Target, the Hsp33 family chaperone HslO from Salinicoccus (possibly a single domain): MMNIPIRKYLICDNQFRVFAISKDQTGTFSIEEDIAYASAFTTMLLSQEERITFNFKNENSNCFLYIDSFSQGNCFYRLPLGEASVLGTKLFVTKSKLKNFGASYNSIMQFHEFDILKNISSYYKESEQMELSFIENDKCILMIQPLPFFEETQYHYIMEELNAFQGDEERYLSKEYLVETIQVKVLKQ

Starting design, a 63-residue minibinder: EPPIFLFRVEVVSEEEFEKEMEEDFEIIKEKMKQGGKFIRVSDHKMPEEWEKMFMERYEEIKS

Backbone model:
């Protein structure tokens, strides 16, 4: 069992949601790390009582990776054979409500390469009209979600500021920096 | 119920947490029987004591 604490902020006059995961482990990059980040981020994007399932399949429609995220923060995955570095580039997405009041809907996407976060991000952009940005370094990974009516120039400035930050991780992930300092800098523009 | 673009409403009572936890563990048990690996995502909404209760319950089911 993996426990992933995630920080969440609403910044710049409620224009952006920022989600942050600290990489407590500086180990090797692995597919399980990408699964963990995808699980954490996709669960944060669900509304109450929702579930989303991602099935990565090869050209023969065999499941190589299954990710199942529930809105309460419980996620499950299966990685058949455990050596799924060469997975299919077909993605089947099912989103549903947990009660009888909702209907499920399905999306099928084809990609040129297997990349969990990129492929899932493309699903959100194409199927949910939700543009997601990621910033990753050796210490953490951030997901930035612009909300409706965001200012495009402020979005670009925030991404530049976050990519240019020089300092320790504790400050980078802090409410003081992400909520307060970023807002002051944006207002000066 | 919060708007879709805001954060989820937090659980505010121990009774609501315990009910939600029992519903969660029914699903967790079924998924683990199917060979699923479990990931718990926590967003610091809950008191540390309640998250500790959740983790203790998980260890009971795992064994």
């Amino acid at each position: 069992m993996m426990n992933i604490p995630i920080r969440k902020y609403l910044i710049c006059d409620n224009q952006f949601r920022v989600f942050a995961i600290s990489k407590d482990q500086t180990g090797t990059f692995s597919i399980e790390e990408d699964i963990a980040y995808a699980s954490a981020f996709t669960t944060m994007l669900l509304s109450q009582e929702e579930r989303i399932t991602f099935n990565f399949k090869n050209e023969n429609s065999n499941c190589f990776l299954y990710i199942d995220s529930f809105s309460q923060g419980n996620c499950f995955y299966r990685l058949p054979l455990g050596e799924a570095s060469v997975l299919g580039t077909k993605l089947f997405v099912t989103k549903s409500k947990l009660k009888n009041f909702g209907a499920s809907y399905n999306s099928i996407m084809q990609f040129h390469e297997f990349d969990i976060l990129k492929n899932i991000s493309s699903y959100y952009k194409e199927s949910e009209q939700m543009e997601l940005s990621f910033i990753e370094n050796d210490k953490c990974i951030l997901m930035i979600q612009p909300l409706p009516f965001f200012e495009e120039t402020q979005y670009h400035y925030i991404m530049e500021e976050l990519n240019a930050f020089q300092g320790d991780e504790e400050r980078y992930l802090s409410k003081e920096y992400l909520v307060e300092t970023i807002q002051v800098k944006v207002l000066k523009q | 119920e919060p708007p879709i673009f805001l954060f989820r409403v937090e659980v505010v009572s121990e009774e609501e947490f315990e009910k939600e936890m029992e519903e969660d563990f029914e699903i967790i048990k079924e998924k683990m029987k199917q060979g699923g690996k479990f990931i718990r995502v926590s967003d610091h909404k809950m008191p540390e004591e309640w998250e500790k209760m959740f983790m203790e319950r998980y260890e009971e089911i795992k064994s």

The site comprised the target's N-terminal strand, a sheet region from Tyr66 to Arg78, and a helical surface from Ile35 to Met44. The binder's strand, Lys37 to Ser42, ran between the two target strands and formed backbone hydrogen bonds with both, while its two helices lay alongside. All structures and outcomes were computed, not measured. Each design made substitutions in the template, the best binder up to that point.

## Design 1: Met55 to Lys

Met55, in the binder's second helix, packed against target Met1. Here Lys sharply lowered predicted binding. The variant could not be placed reliably on the target. A charged amine probably suited this nonpolar contact poorly.

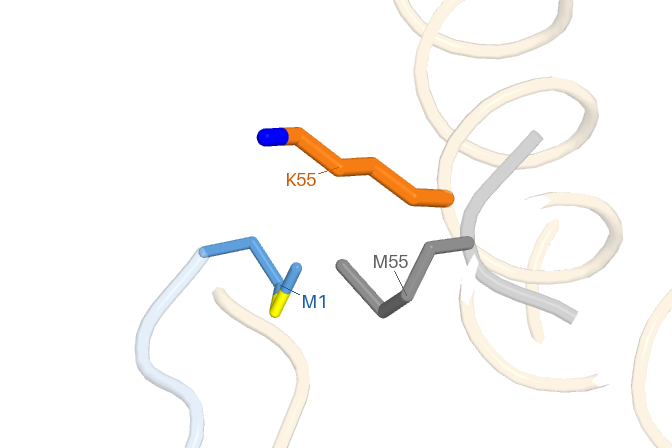
Met55 to Lys near target Met1, overlaid on the template's pose, with the old side chain gray, the new one orange and target residues blue. Throughout, dashed lines are the polar contacts of just the one model drawn; the text follows the consensus of the predictions, so the two can differ.

## Design 2: Phe54 to Leu

Phe54, in the same helix, only grazed target Asn74. The Leu variant was expected to bind more weakly than the template, and its pose was uncertain. So marginal a contact explained little, though the larger ring may have supported the binder's own packing.

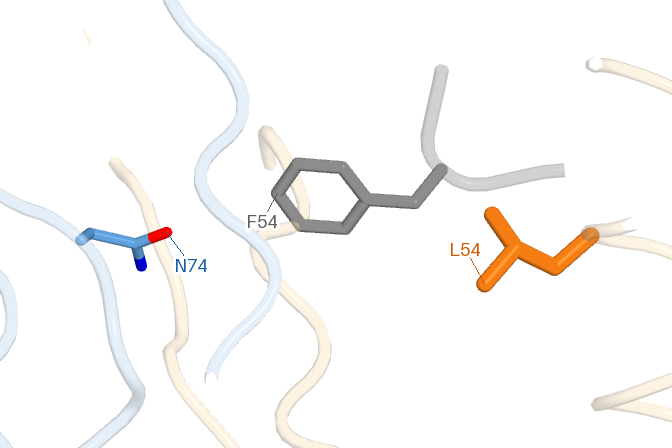
Phe54 to Leu near target Asn74, overlaid on the template's pose.

## Design 3: Val41 to His

Val41, on the binder's strand, packed against target Ile6, Ala40, Thr43 and Gly73, and shared a backbone hydrogen bond with Gly73. When His was introduced, predicted binding declined steeply. No dependable pose emerged. A bulkier, polar ring probably did not fit among these mostly small residues.

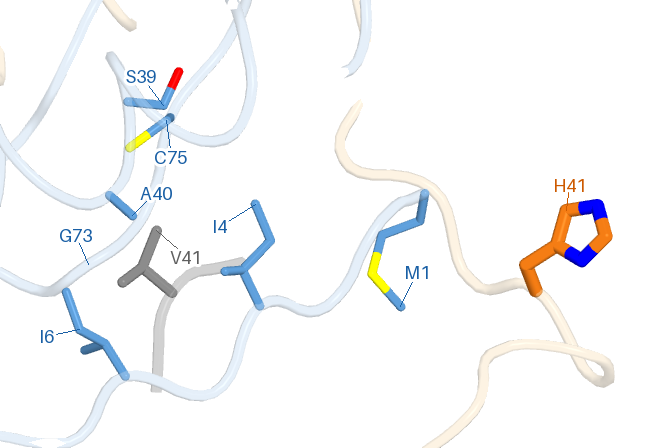
Val41 to His, overlaid on the template's pose, among target Ile6, Ala40, Gly73 and their neighbours.

## Design 4: Phe5 to Leu, Tyr58 to Met

Binder loop residue Phe5 lay against target Leu147 and Pro148, and Tyr58, in the second helix, against target Met1. Modelled binding with the pair worsened greatly, leaving no trustworthy pose. Lost aromatic packing was a possible cause, but the two effects could not be separated.

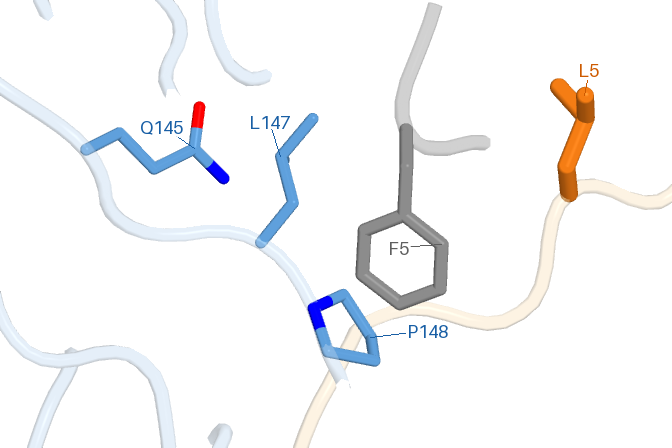
Phe5 to Leu, overlaid on the template's pose, near target Gln145, Leu147 and Pro148.

## Design 5: Asp43 to Ser

Asp43, in the loop after the binder's strand, touched target Met44 and formed a salt bridge with target Lys8. Bearing Ser, the binder was predicted to bind less strongly. Its placement was unresolved. Neutral Ser could not keep the salt bridge, which may have mattered in this template.

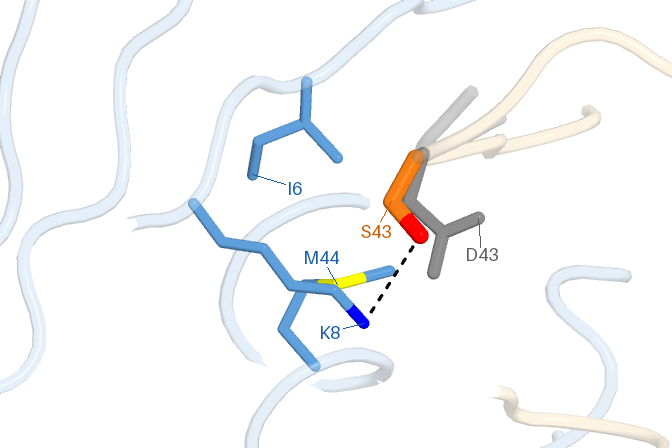
Asp43 to Ser beside target Ile6, Lys8 and Met44.

## Design 6: Phe5 to Arg, Arg40 to Ile

Binder Phe5 rested on target Leu147 and Pro148. Strand residue Arg40 made backbone hydrogen bonds with target Met2 and Ile4, and also bonded to target Asn74 and the Gln72 backbone. Together, the substitutions severely impaired computed binding, and no clear pose was found. Either the new charge at position 5 or the lost polar side chain at 40 could have contributed.

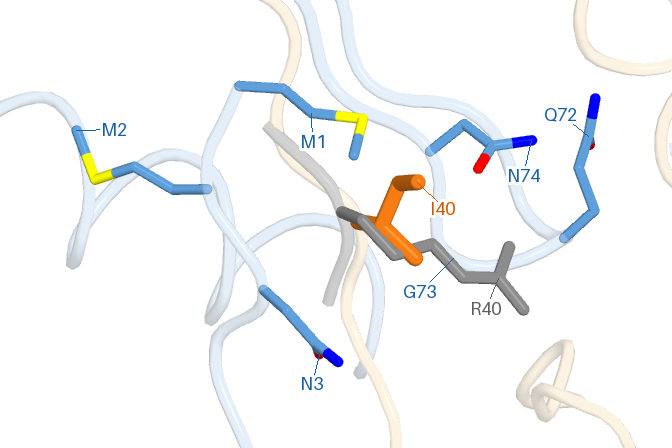
Arg40 to Ile near target Met1 to Asn3 and Gln72 to Asn74.

## Design 7: Ile27 to Met, Asp43 to Ser

Ile27, in the binder's first helix, contacted target Phe70, while Asp43 paired with target Lys8. Here the combination lowered predicted binding, again without a reliable pose. Ser43 alone had done likewise, so the effect of Met27 remained unclear.

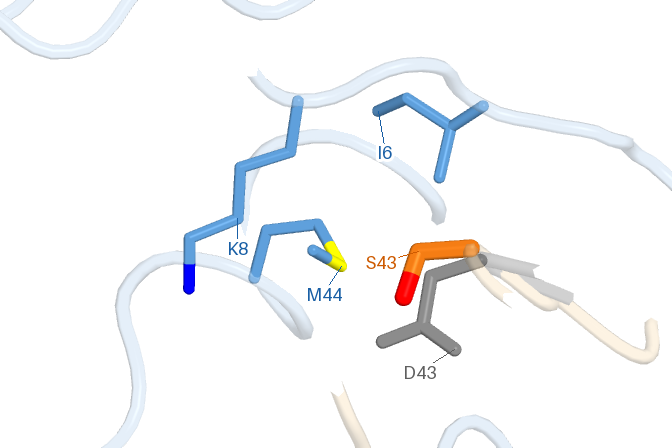
Asp43 to Ser with target Ile6, Lys8 and Met44.

## Design 8: Ile39 to Leu

Ile39, mid-strand in the binder, packed against target Ile4, Ser39, Cys75 and Tyr77, with a backbone hydrogen bond to Cys75. The Leu variant was expected to bind far more weakly. Its pose was undetermined. Since the two residues are isomers, shape was the likely reason: Ile branches next to the backbone, which favors strands and fills a pocket differently.

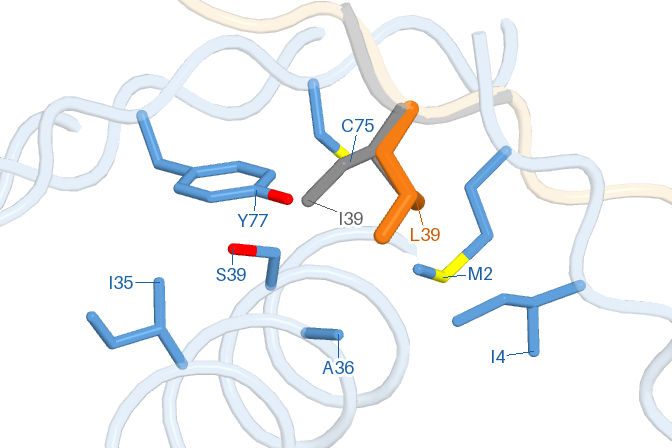
Ile39 to Leu among target Ile4, Ser39, Cys75, Tyr77 and nearby residues.

## Design 9: Arg40 to Ile

Binder Arg40, which bonded to target Met2, Ile4, Gln72 and Asn74, was now replaced alone. When Ile was introduced, modelled binding fell steeply, with no credible pose. This substitution was therefore enough to account for design 6. A short hydrocarbon probably could not replace Arg's reach and polar tip.

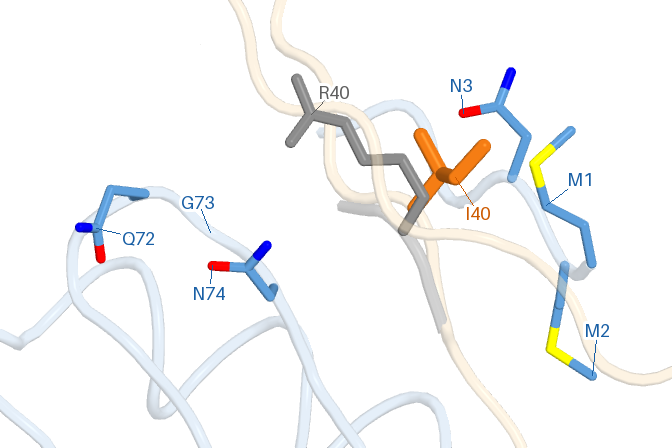
Arg40 to Ile beside target Met1 to Asn3 and Gln72 to Asn74.

## Design 10: Ser42 to Thr, His44 to Glu

Ser42, ending the binder's strand, hydrogen-bonded to target Asn3 and the backbones of target Ile4 and Ile6. Loop residue His44 only brushed that Ile6. Predicted binding with the pair improved, and this became the template.

Thr42 kept Ser's bonds. Glu44 added a backbone hydrogen bond to target Ile6, plus packing and a salt bridge with target Arg7. Binder Ile39 also gained contact with target Ala36, and binder Arg40 with target Met1. Extended backbone pairing, the charge pair and Thr's preference for strands could all have helped, but neither substitution was tested alone.

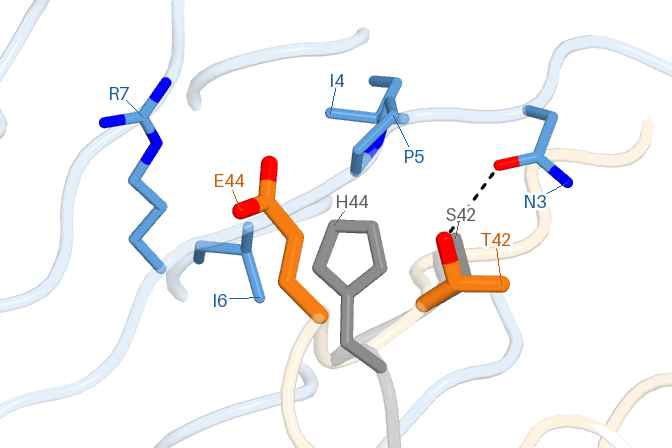
Ser42 to Thr and His44 to Glu along target Asn3 to Arg7.

## Design 11: Gly36 to Phe

Gly36, in the loop before the binder's strand, scarcely reached target Tyr77 and Arg78. Bearing Phe, the binder was predicted to bind more strongly, and the substitution was carried forward. The ring packed against target Tyr66, Phe76, Tyr77 and Arg78, probably covering an aromatic patch that Gly had left open.

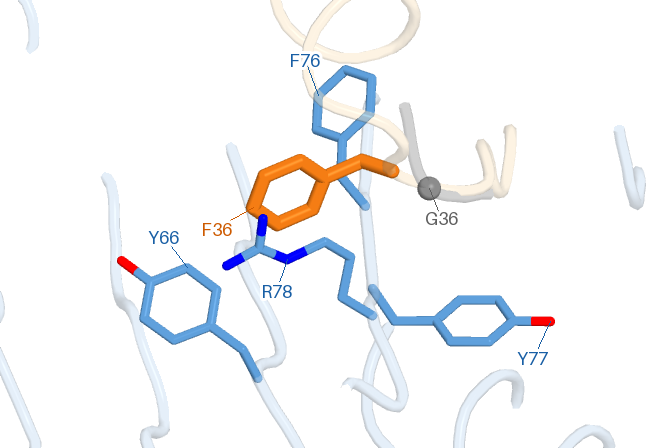
Gly36 to Phe by target Tyr66, Phe76, Tyr77 and Arg78.

## Design 12: Phe5 to Gln, Phe38 to His

Binder Phe5 had no stable target contact in this template. Strand residue Phe38 packed against target Met1, Asn74 and Phe76, and paired with the target Met2 backbone. Together, the substitutions had little effect on computed binding, and the template was retained. Gln5 likewise made no lasting contact, while His38 kept Phe's contacts and added a hydrogen bond to target Asn74. Either flat ring apparently served here.

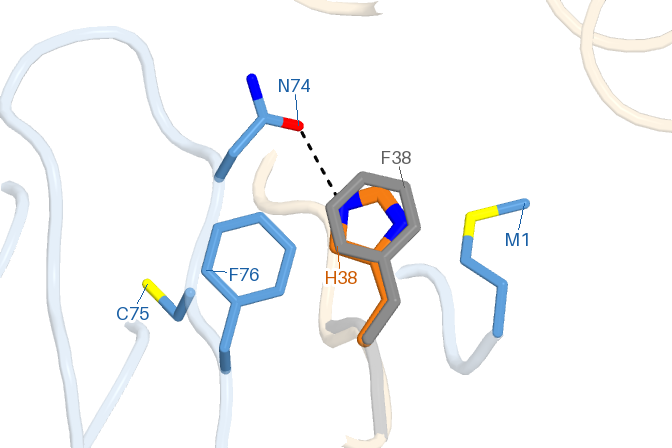
Phe38 to His near target Met1, Asn74, Cys75 and Phe76.

## Design 13: Arg40 to Leu, Glu51 to Ser

Binder Arg40 now packed on target Met1 and paired with the backbones of target Met2 and Ile4. Glu51, in the second helix, grazed target Asn3. Here the pair lowered predicted binding.

Leu40 kept Arg's contacts, and Ser51 had no stable ones. Elsewhere, binder Asp24 gained packing with target Asn74, and binder Ile39 with target Met2. However, binder Ile27 lost target Phe70, and binder Asp43 lost its salt bridge to target Lys8. The cost may have been indirect and could not be assigned to either substitution.

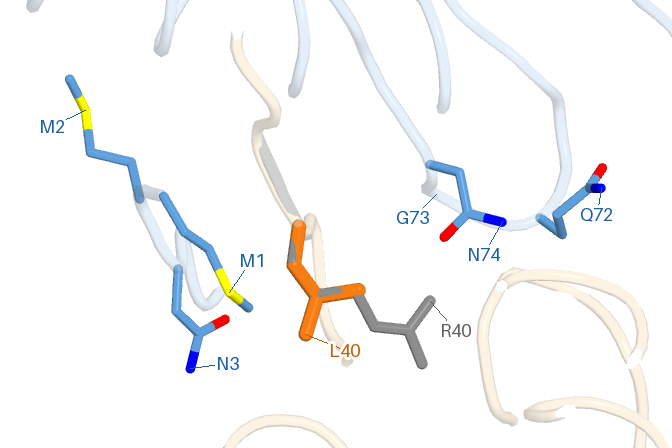
Arg40 to Leu near target Met1 to Asn3 and Gln72 to Asn74.

## Design 14: Arg8 to Asn, Arg40 to Pro

Binder loop residue Arg8 hydrogen-bonded to target Thr43 and the backbone of target Ser71, also packing against the latter. Binder Arg40 paired with target Met2 and Ile4. The variant was expected to bind far more weakly than the template.

Asn8 kept the Ser71 bond and touched target Met44, but lost Thr43. Pro40 packed against target Met1 to Asn3 and kept only the Ile4 bond. Binder Phe38 also lost its bond to target Met2, and Ile27 its contact with target Phe70, although Glu51 gained a bond to target Asn3. Pro lacks a backbone NH and probably disrupted the strand pairing, but Asn8 may have contributed too.

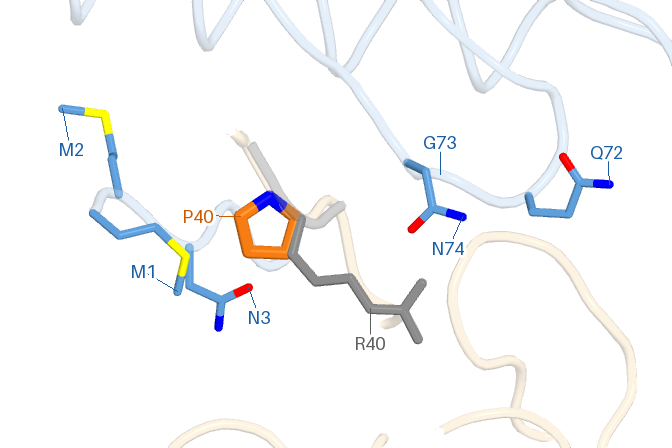
Arg40 to Pro beside target Met1 to Asn3 and Gln72 to Asn74.

## Design 15: Asp43 to Ser, Phe54 to Trp

Binder Asp43 formed its salt bridge with target Lys8, and Phe54 made only glancing contact with target Asn74. When both were replaced, predicted binding improved, giving a new template.

Ser43 touched target Met44 and Trp54 reached target Met1, while binder Lys31 lost contact with target Phe70. A benefit from the larger ring would fit the decline with Leu54. Ser43 had been unfavorable in the starting design, but the template had since changed, so its role here was unresolved.

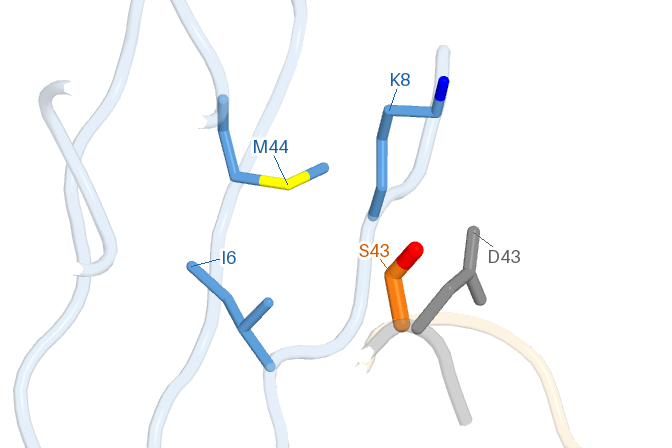
Asp43 to Ser near target Ile6, Lys8 and Met44.

## Design 16: Ile27 to Leu

Binder Ile27 packed against target Phe70 and Phe76. Modelled binding with Leu held about level, and the template stayed. Leu kept both contacts, though binder Ile28 lost target Asn74. This helical position seemed less sensitive to branching than strand position 39.

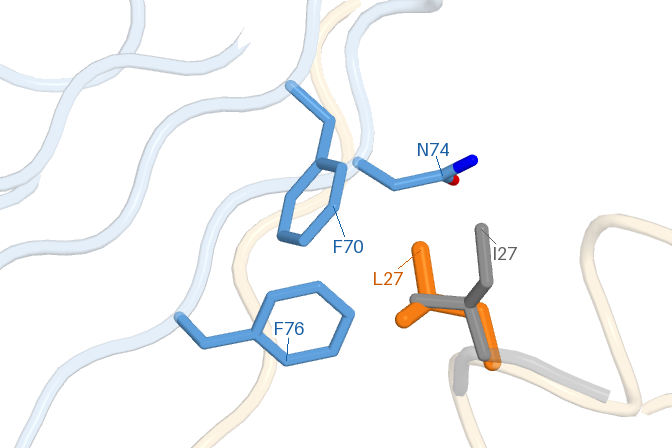
Ile27 to Leu by target Phe70, Asn74 and Phe76.

## The final design

Design 15 was best overall, with a confidently modelled interface and far better predicted binding than the start. It carried Gly36 to Phe, Ser42 to Thr, Asp43 to Ser, His44 to Glu and Phe54 to Trp. The target contacts of Glu44 seen in design 10 were no longer evident.

Final sequence: EPPIFLFRVEVVSEEEFEKEMEEDFEIIKEKMKQGFKFIRVTSEKMPEEWEKMWMERYEEIKS

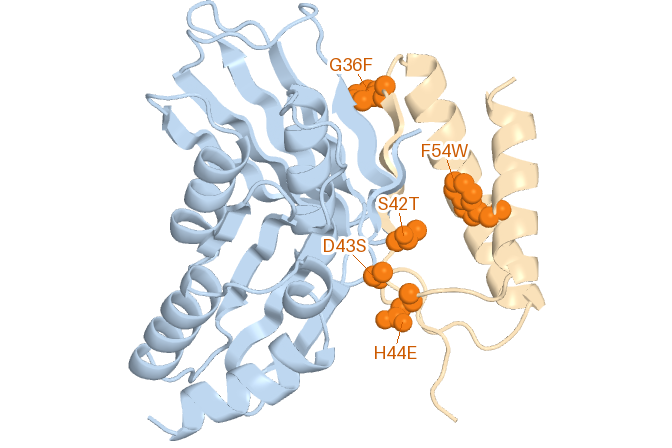
The final complex, with the target pale blue, the binder pale orange and side chains changed from the start as orange spheres.

## What the target wanted

The predictions favored a binder strand at positions 37 to 42, hydrogen-bonded to target Met2, Ile4 and Ile6 on one side and Gly73, Cys75 and Tyr77 on the other. Along it, they preferred a flat ring at 38, Ile at 39, Arg at 40 and compact Val at 41. Thr42 with Glu44 was favored as a pair.

Around the strand, they favored Phe at binder position 36 against the target's aromatic patch, and large, uncharged side chains at 54, 55 and 58 around target Met1. Ile or Leu at 27 suited target Phe70 and Phe76. Binder Arg8, Asp24 and Lys31 supplied polar contacts to target Ser71, Asn74 and Asp68, respectively, though none was tested alone.

The predictions argued against Leu at binder position 39, a bulky polar ring at 41, Lys at 55, Leu at 54, and replacing Arg40, particularly with Ile or, on paired evidence, Pro. Ser43 was favored only alongside Trp54 in the later template.